# Side-chain swaps in a minibinder against bacterial translation initiation factor IF-1

An isoleucine on a strand near the target's N-terminus offered a hydrophobic foothold in a site otherwise rich in acidic and polar residues. The target was IF-1, a small protein that helps bacterial ribosomes begin translation, and the binder was a helical design of 91 residues.

Target sequence: MAKEENIEVQGTILETLPNAMFRVELENGQVILAYVSGKMRMHFIKILPGDKVTIELSPYDLTKGRITYRFK

Starting binder sequence: SLDEAVEALASKMNKEDRKNFRAIYALMKNHLKVSSQEEKDNIVFLIKLLMRRIGRKHADEIRALKDRAIEYFGDEELFDDLEEAYKEVFQ

The predicted pose of the binder on its target:
Amino acid sequence: MAKEENIEVQGTILETLPNAMFRVELENGQVILAYVSGKMRMHFIKILPGDKVTIELSPYDLTKGRITYRFK
Amino acid sequence: SLDEAVEALASKMNKEDRKNFRAIYALMKNHLKVSSQEEKDNIVFLIKLLMRRIGRKHADEIRALKDRAIEYFGDEELFDDLEEAYKEVFQ
């Protein structure tokens, strides 16, 4: 039975994209696509280029990450 | 089976380390499925990050996983990437 082994990484927002998506640069310089978590949307957290964030990734599917926290 | 070997190795670890160890195994399998170098590079970055989070206390179990995966899957690119990742993190 597969278990959820999500990976938390930190990154910096590079740009906003349509449909509440973002390009995020990871610590090693690699860029991934990410979307905002439902909890952050419910709290109206605004994310702008340059913001530092925590991203949750699934090791089974790296096509999109989920932004779960924005550092002040 | 490889799945059984992975769980046996993971059983030696605390809960957080087991989660990270299983994620490494899942990433190895994903490496076999992706075709672009960018996707493979992202996978290898995450494997190294997780190796560092688990740390040297389980370097032997991580080496065993690497060796079993290389033998089981027989993929040259995975072999090269895993050997380099392990050396970088633990050597």

That isoleucine, target Ile7, was covered by binder Ala23 and Leu27 from helix 2 and Leu46 and Leu50 from helix 3. Binder Asn30 and Arg53 formed hydrogen bonds to the target backbone at Pro59 and Glu8, respectively. All structures, and the effect of every sequence change, were computed rather than measured. Each mutant was made from and compared with the current lead, initially the starting design.

(1) The predicted outcome of swapping phenylalanine 45 to tryptophan was improved engagement of the target. On helix 3, the phenylalanine had rested against target Leu26 and Asn28, whereas the tryptophan lay against Val9, Glu27 and Asn28. Its broader ring probably covered more of this junction of strand and loop. The swap was carried forward.

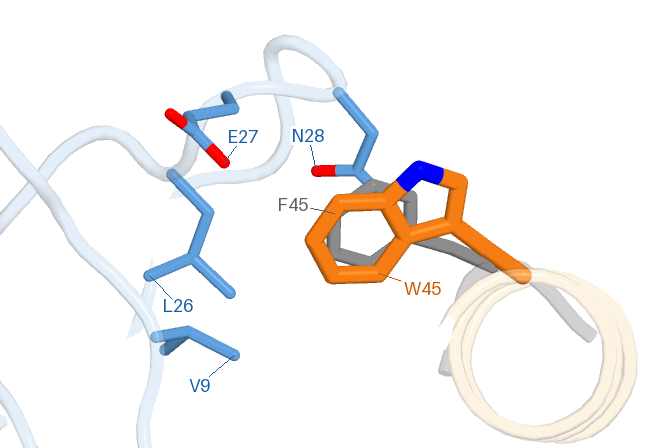
Phenylalanine 45 to tryptophan, with the old side chain in gray, the new one in orange, and target Val9, Leu26, Glu27 and Asn28 in blue. Throughout, dashed lines are the polar contacts of just the one model drawn; the text follows the consensus of the predictions, so the two can differ.

(2) With asparagine 30 changed to aspartate, binding was expected to decrease relative to the current lead. The asparagine, on helix 2, had hydrogen-bonded to the backbone of target Pro59, but the aspartate only grazed Pro59 and Leu62. Binder Ala26 also lost target Tyr60, and binder Leu27 lost Pro59. A carboxylate cannot donate a hydrogen bond to a backbone carbonyl, which likely loosened the helix from this loop. Asn30 was retained.

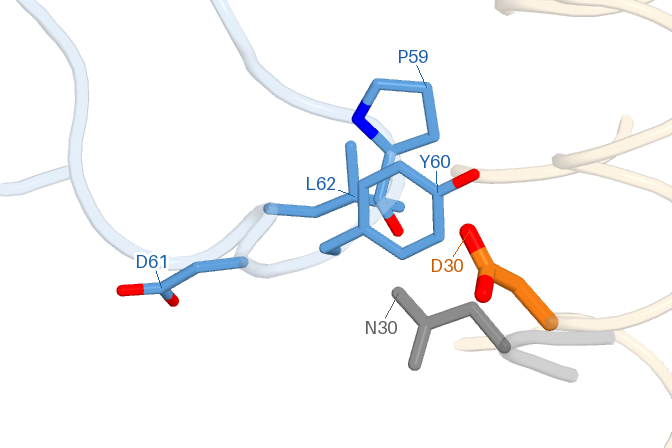
Asparagine 30 to aspartate, beside target Pro59, Tyr60, Asp61 and Leu62.

(3) Edited from aspartate 41 to arginine, the binder was predicted to bind about as strongly. Neither side chain made lasting contact with the target from this helix 3 position, which may explain why reversing the charge mattered so little. The current lead was unchanged.

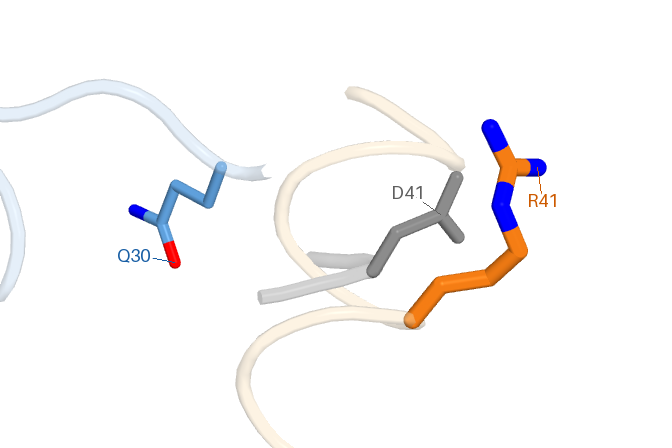
Aspartate 41 to arginine, shown with target Gln30.

(4) Introducing phenylalanine 79 to lysine raised the modelled affinity. Neither residue had a steady target contact from its place on helix 5, so the contacts did not explain the gain. An indirect effect on the binder's own fold was possible. This mutant became the current lead.

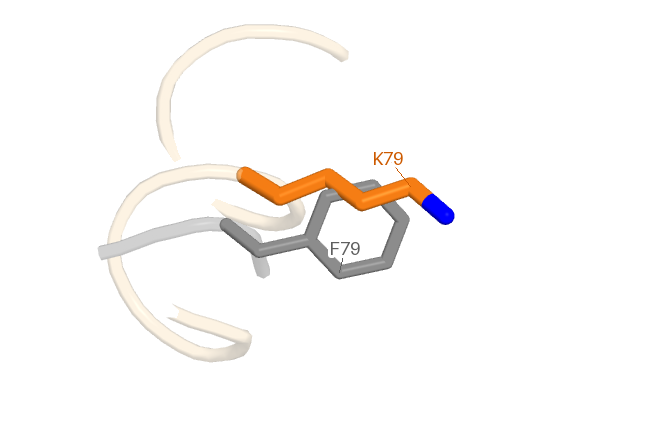
Phenylalanine 79 to lysine, with no target residue near enough to draw.

(5) Modelling suggested that tryptophan 45 to asparagine hindered recognition of the target. The ring's packing against target Val9, Glu27 and Asn28 gave way to faint contact with Asn28 and Gln30, and binder Lys19 lost target Glu4. New contacts from binder Ala26 to target Glu5, and from binder Leu49 to target Glu27 and Asn28, did not compensate. Position 45 appeared to reward a large, flat surface, and Trp45 stayed.

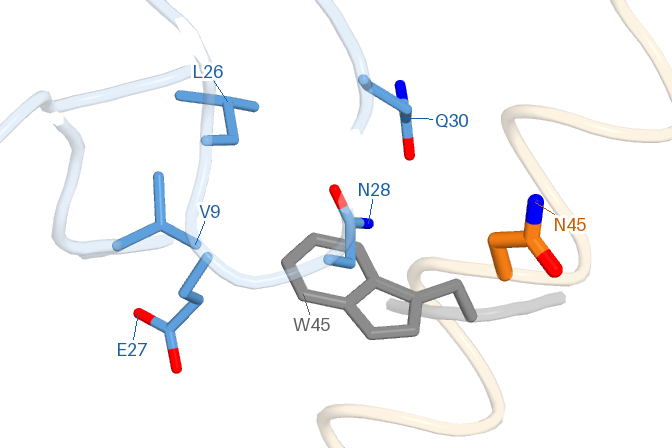
Tryptophan 45 to asparagine, with target Val9, Leu26, Glu27, Asn28 and Gln30.

(6) The computed outcome of lysine 19 to arginine was essentially no change in engagement. Both side chains reached from helix 2 to target Glu4, so either positive residue seemed to suit this acidic loop. Lys19 was kept.

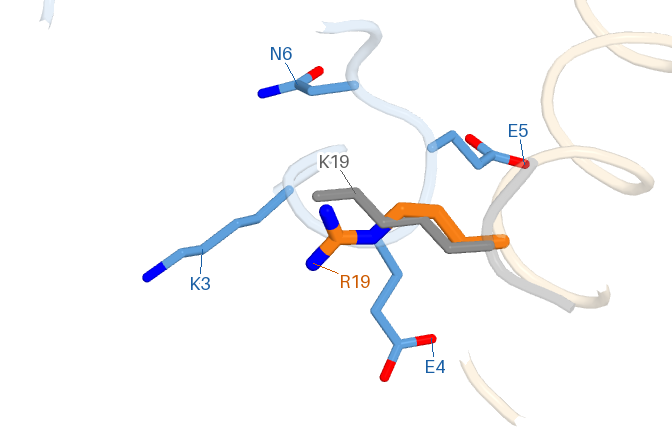
Lysine 19 to arginine, alongside target Lys3, Glu4, Glu5 and Asn6.

(7) With asparagine 42 changed to phenylalanine, binding was expected to increase. The asparagine, on helix 3, had hydrogen-bonded to target Asn28 and leaned on Gln30. The phenylalanine kept Gln30 and settled among Leu26, Ile32 and Leu62. Burying this hydrophobic patch apparently outweighed the loss of both the hydrogen bond and the contact between binder Trp45 and target Glu27. The swap joined Trp45 and Lys79 in the current lead.

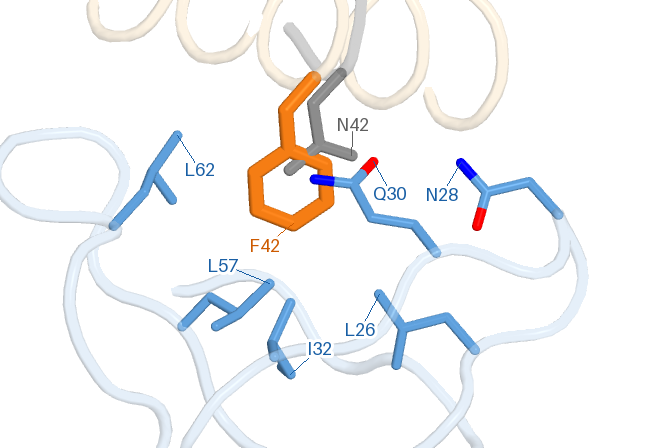
Asparagine 42 to phenylalanine, with target Leu26, Asn28, Gln30, Ile32, Leu57 and Leu62.

(8) Edited from leucine 49 to valine, the binder was predicted to hold the target about as well. The leucine, on helix 3, had only brushed target Val9. The shorter valine made no steady contact, while binder Trp45 picked up Val9. Position 49 seemed peripheral, and the swap was not adopted.

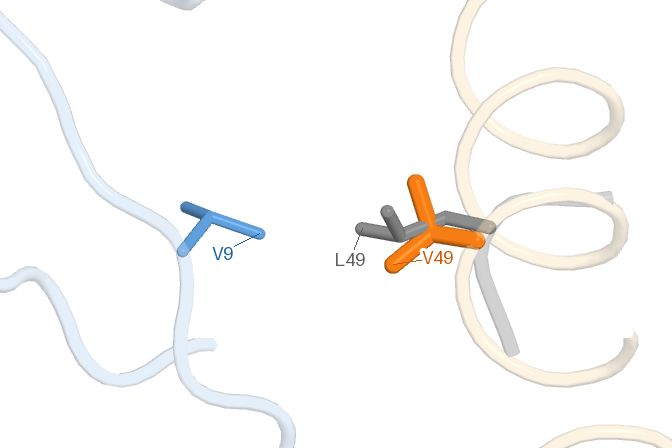
Leucine 49 to valine, shown with target Val9.

(9) Introducing isoleucine 43 to tyrosine sharply lowered the predicted affinity. The isoleucine, on helix 3, had sat against target Leu62. The mutant could not be placed reliably on the target, leaving its contacts unknown. A long aromatic side chain with a polar tip may not have fitted the space, and Ile43 remained.

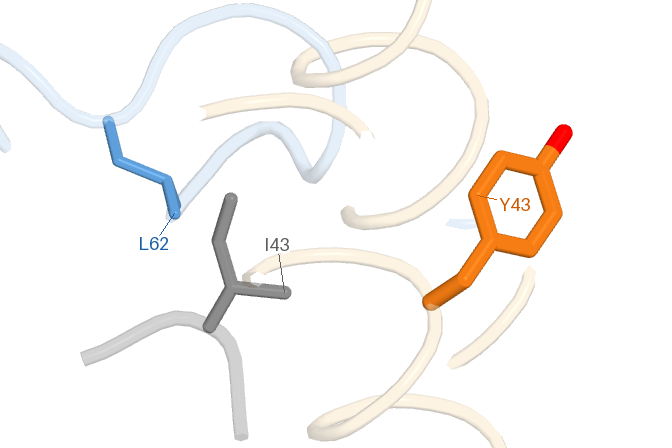
Isoleucine 43 to tyrosine, laid onto the earlier design's pose, with target Leu62.

(10) Modelling suggested that arginine 53 to asparagine severely hindered recognition. From helix 3, the arginine had hydrogen-bonded to the backbone of target Glu8, whereas the mutant gave no trustworthy arrangement of the complex. Asparagine was plausibly too short to reach that strand, and it also removed a positive charge near an acidic surface. Arg53 was retained.

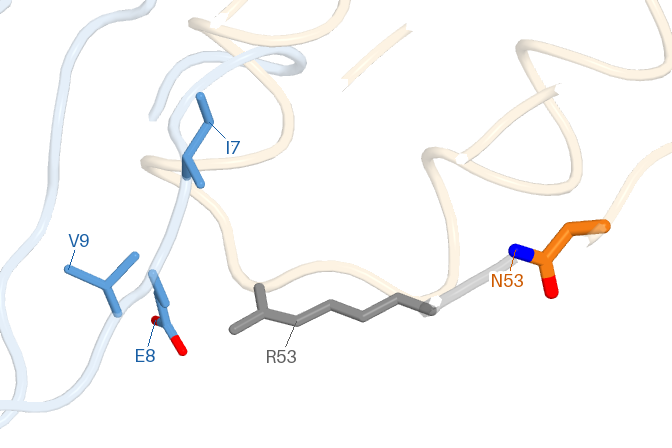
Arginine 53 to asparagine, overlaid on the earlier design's pose, with target Ile7, Glu8 and Val9.

(11) The predicted outcome of arginine 68 to lysine was no appreciable change. The swap preserved the charge at a helix 4 position where neither residue engaged the target. The current lead stood.

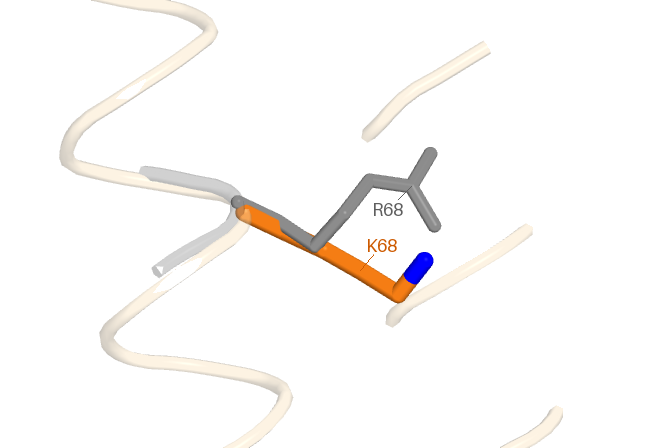
Arginine 68 to lysine, with no target residue close enough to show.

(12) With arginine 22 changed to lysine, binding was expected to stay level with the current lead. The arginine, on helix 2, had skimmed target Glu4 and Glu5, while the lysine formed a salt bridge with Glu4 and lay against Glu5. The closer contact brought no clear benefit, suggesting that charge mattered more here than exact pairing. Arg22 was kept.

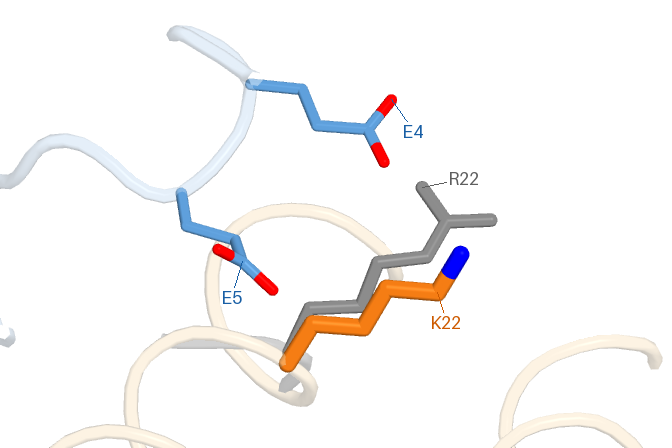
Arginine 22 to lysine, beside target Glu4 and Glu5.

(13) Edited from arginine 22 to glutamate, the binder was predicted to bind far less strongly. Although the arginine had touched target Glu4 and Glu5 only lightly, the mutant had no dependable docked position. Since lysine had been tolerated, repulsion between the new carboxylate and those glutamates was the likely cause. The swap was dropped.

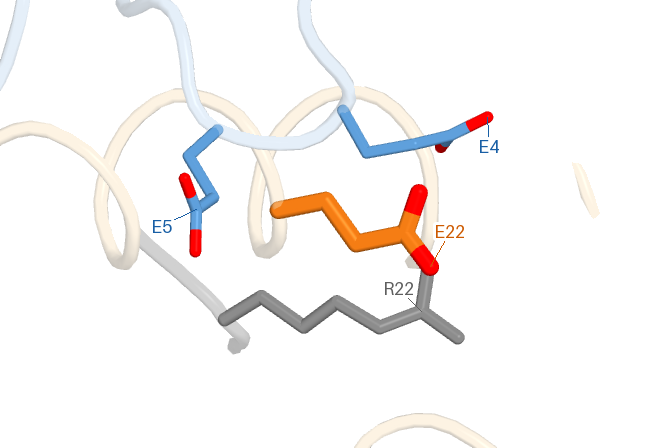
Arginine 22 to glutamate, placed on the earlier design's pose, with target Glu4 and Glu5.

(14) Introducing alanine 26 to threonine kept the modelled affinity about the same. This helix 2 position held its contacts with target Pro59 and Tyr60 and added a hydrogen bond to Glu5. Binder Lys19 also gained target Glu5, and binder Trp45 gained target Val9. The new bond may only have repaid the cost of displacing water from the polar groups. Ala26 remained.

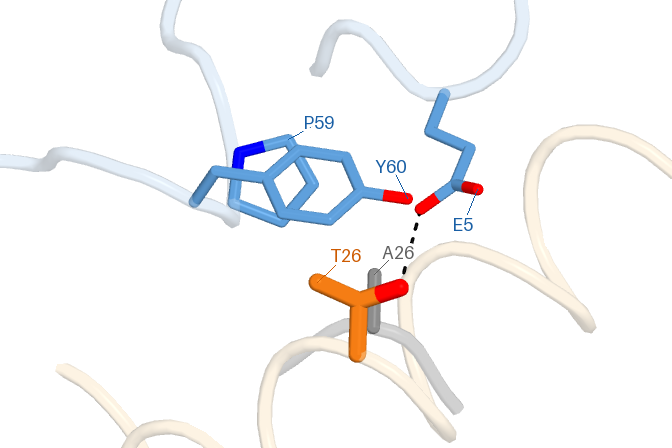
Alanine 26 to threonine, with target Glu5, Pro59 and Tyr60.

(15) Modelling suggested that alanine 26 to phenylalanine impaired recognition. The ring met target Pro59 and Tyr60, as the alanine had, and also reached Glu5, so lost contacts did not account for the result. Given the tolerance for threonine, the position perhaps had comfortable room only for a small side chain. The swap was not carried forward.

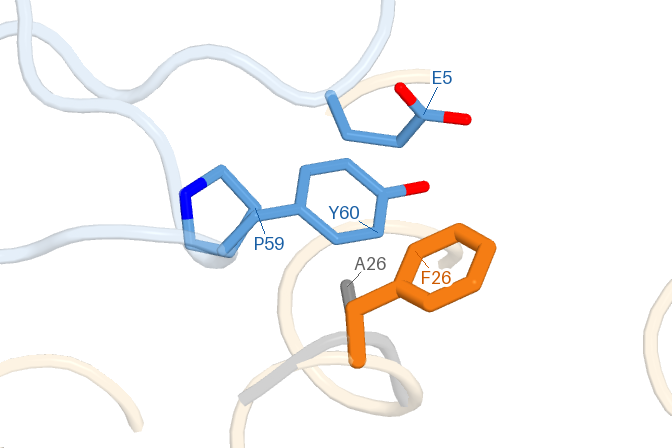
Alanine 26 to phenylalanine, with target Glu5, Pro59 and Tyr60.

(16) The computed outcome of phenylalanine 42 to alanine was a loss in engagement. The ring had nestled against target Leu26, Gln30, Ile32 and Leu62, but the methyl group scarcely reached Asn28, Gln30 and Leu62. Added contacts from binder Leu27 to target Leu62, and from binder Trp45 to target Val9 and Glu27, did not make up the difference. This supported the inference that the hydrophobic patch needed filling, and Phe42 stayed.

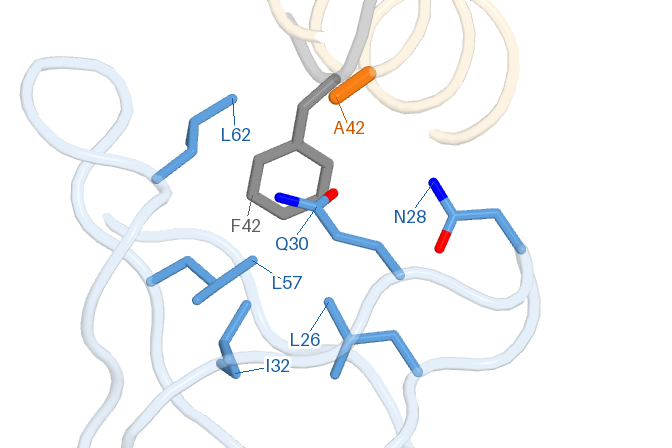
Phenylalanine 42 to alanine, with target Leu26, Asn28, Gln30, Ile32, Leu57 and Leu62.

(17) With leucine 27 changed to aspartate, binding was expected to fall steeply. The leucine had spanned target Ile7 and Pro59 from helix 2, and the mutant's placement on the target was too uncertain to interpret. Burying a charge against these nonpolar residues was probably costly. Leu27 was retained.

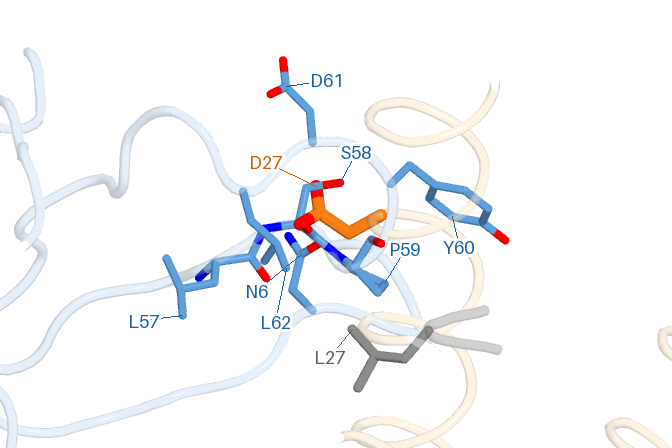
Leucine 27 to aspartate, laid onto the earlier design's pose, with target Asn6, Leu57, Ser58, Pro59, Tyr60, Asp61 and Leu62.

The best design overall was mutant 7, which combined phenylalanine 45 to tryptophan, phenylalanine 79 to lysine and asparagine 42 to phenylalanine. It ranked far above the starting design in predicted binding, and its interface was modelled with confidence.

Final binder sequence: SLDEAVEALASKMNKEDRKNFRAIYALMKNHLKVSSQEEKDFIVWLIKLLMRRIGRKHADEIRALKDRAIEYFGDEELKDDLEEAYKEVFQ

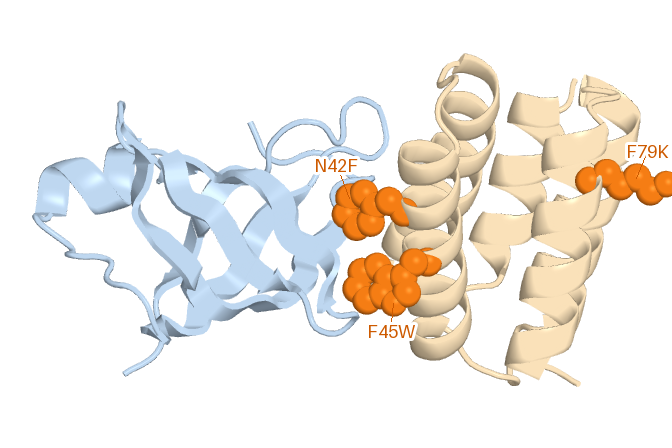
The whole final complex, with the target in pale blue, the binder in pale orange and the side chains that differ from the start as orange spheres.

The predictions favored a hydrophobic face built from binder helices 2 and 3. Ala23, Leu27, Leu46 and Leu50 covered target Ile7, although only Leu27 among them was varied. Large aromatics did best at binder positions 42 and 45, with phenylalanine against target Leu26, Gln30, Ile32 and Leu62, and tryptophan against Leu26 and Asn28 in the final complex. The binder's Ile43 suited target Leu62, and a small residue at binder position 26 suited target Pro59 and Tyr60.

Around that face, the predictions favored binder Asn30 and Arg53 as hydrogen-bond donors to the target backbone, and either lysine or arginine at binder positions 19 and 22, near target Glu4 and Glu5. They also preferred lysine to phenylalanine at position 79, for reasons the contacts did not reveal. The binder swaps most to be avoided were an acidic residue at 22 or 27, tyrosine at 43 and asparagine at 53, followed by aspartate at 30, a bulky ring at 26 and small side chains at 42 or 45.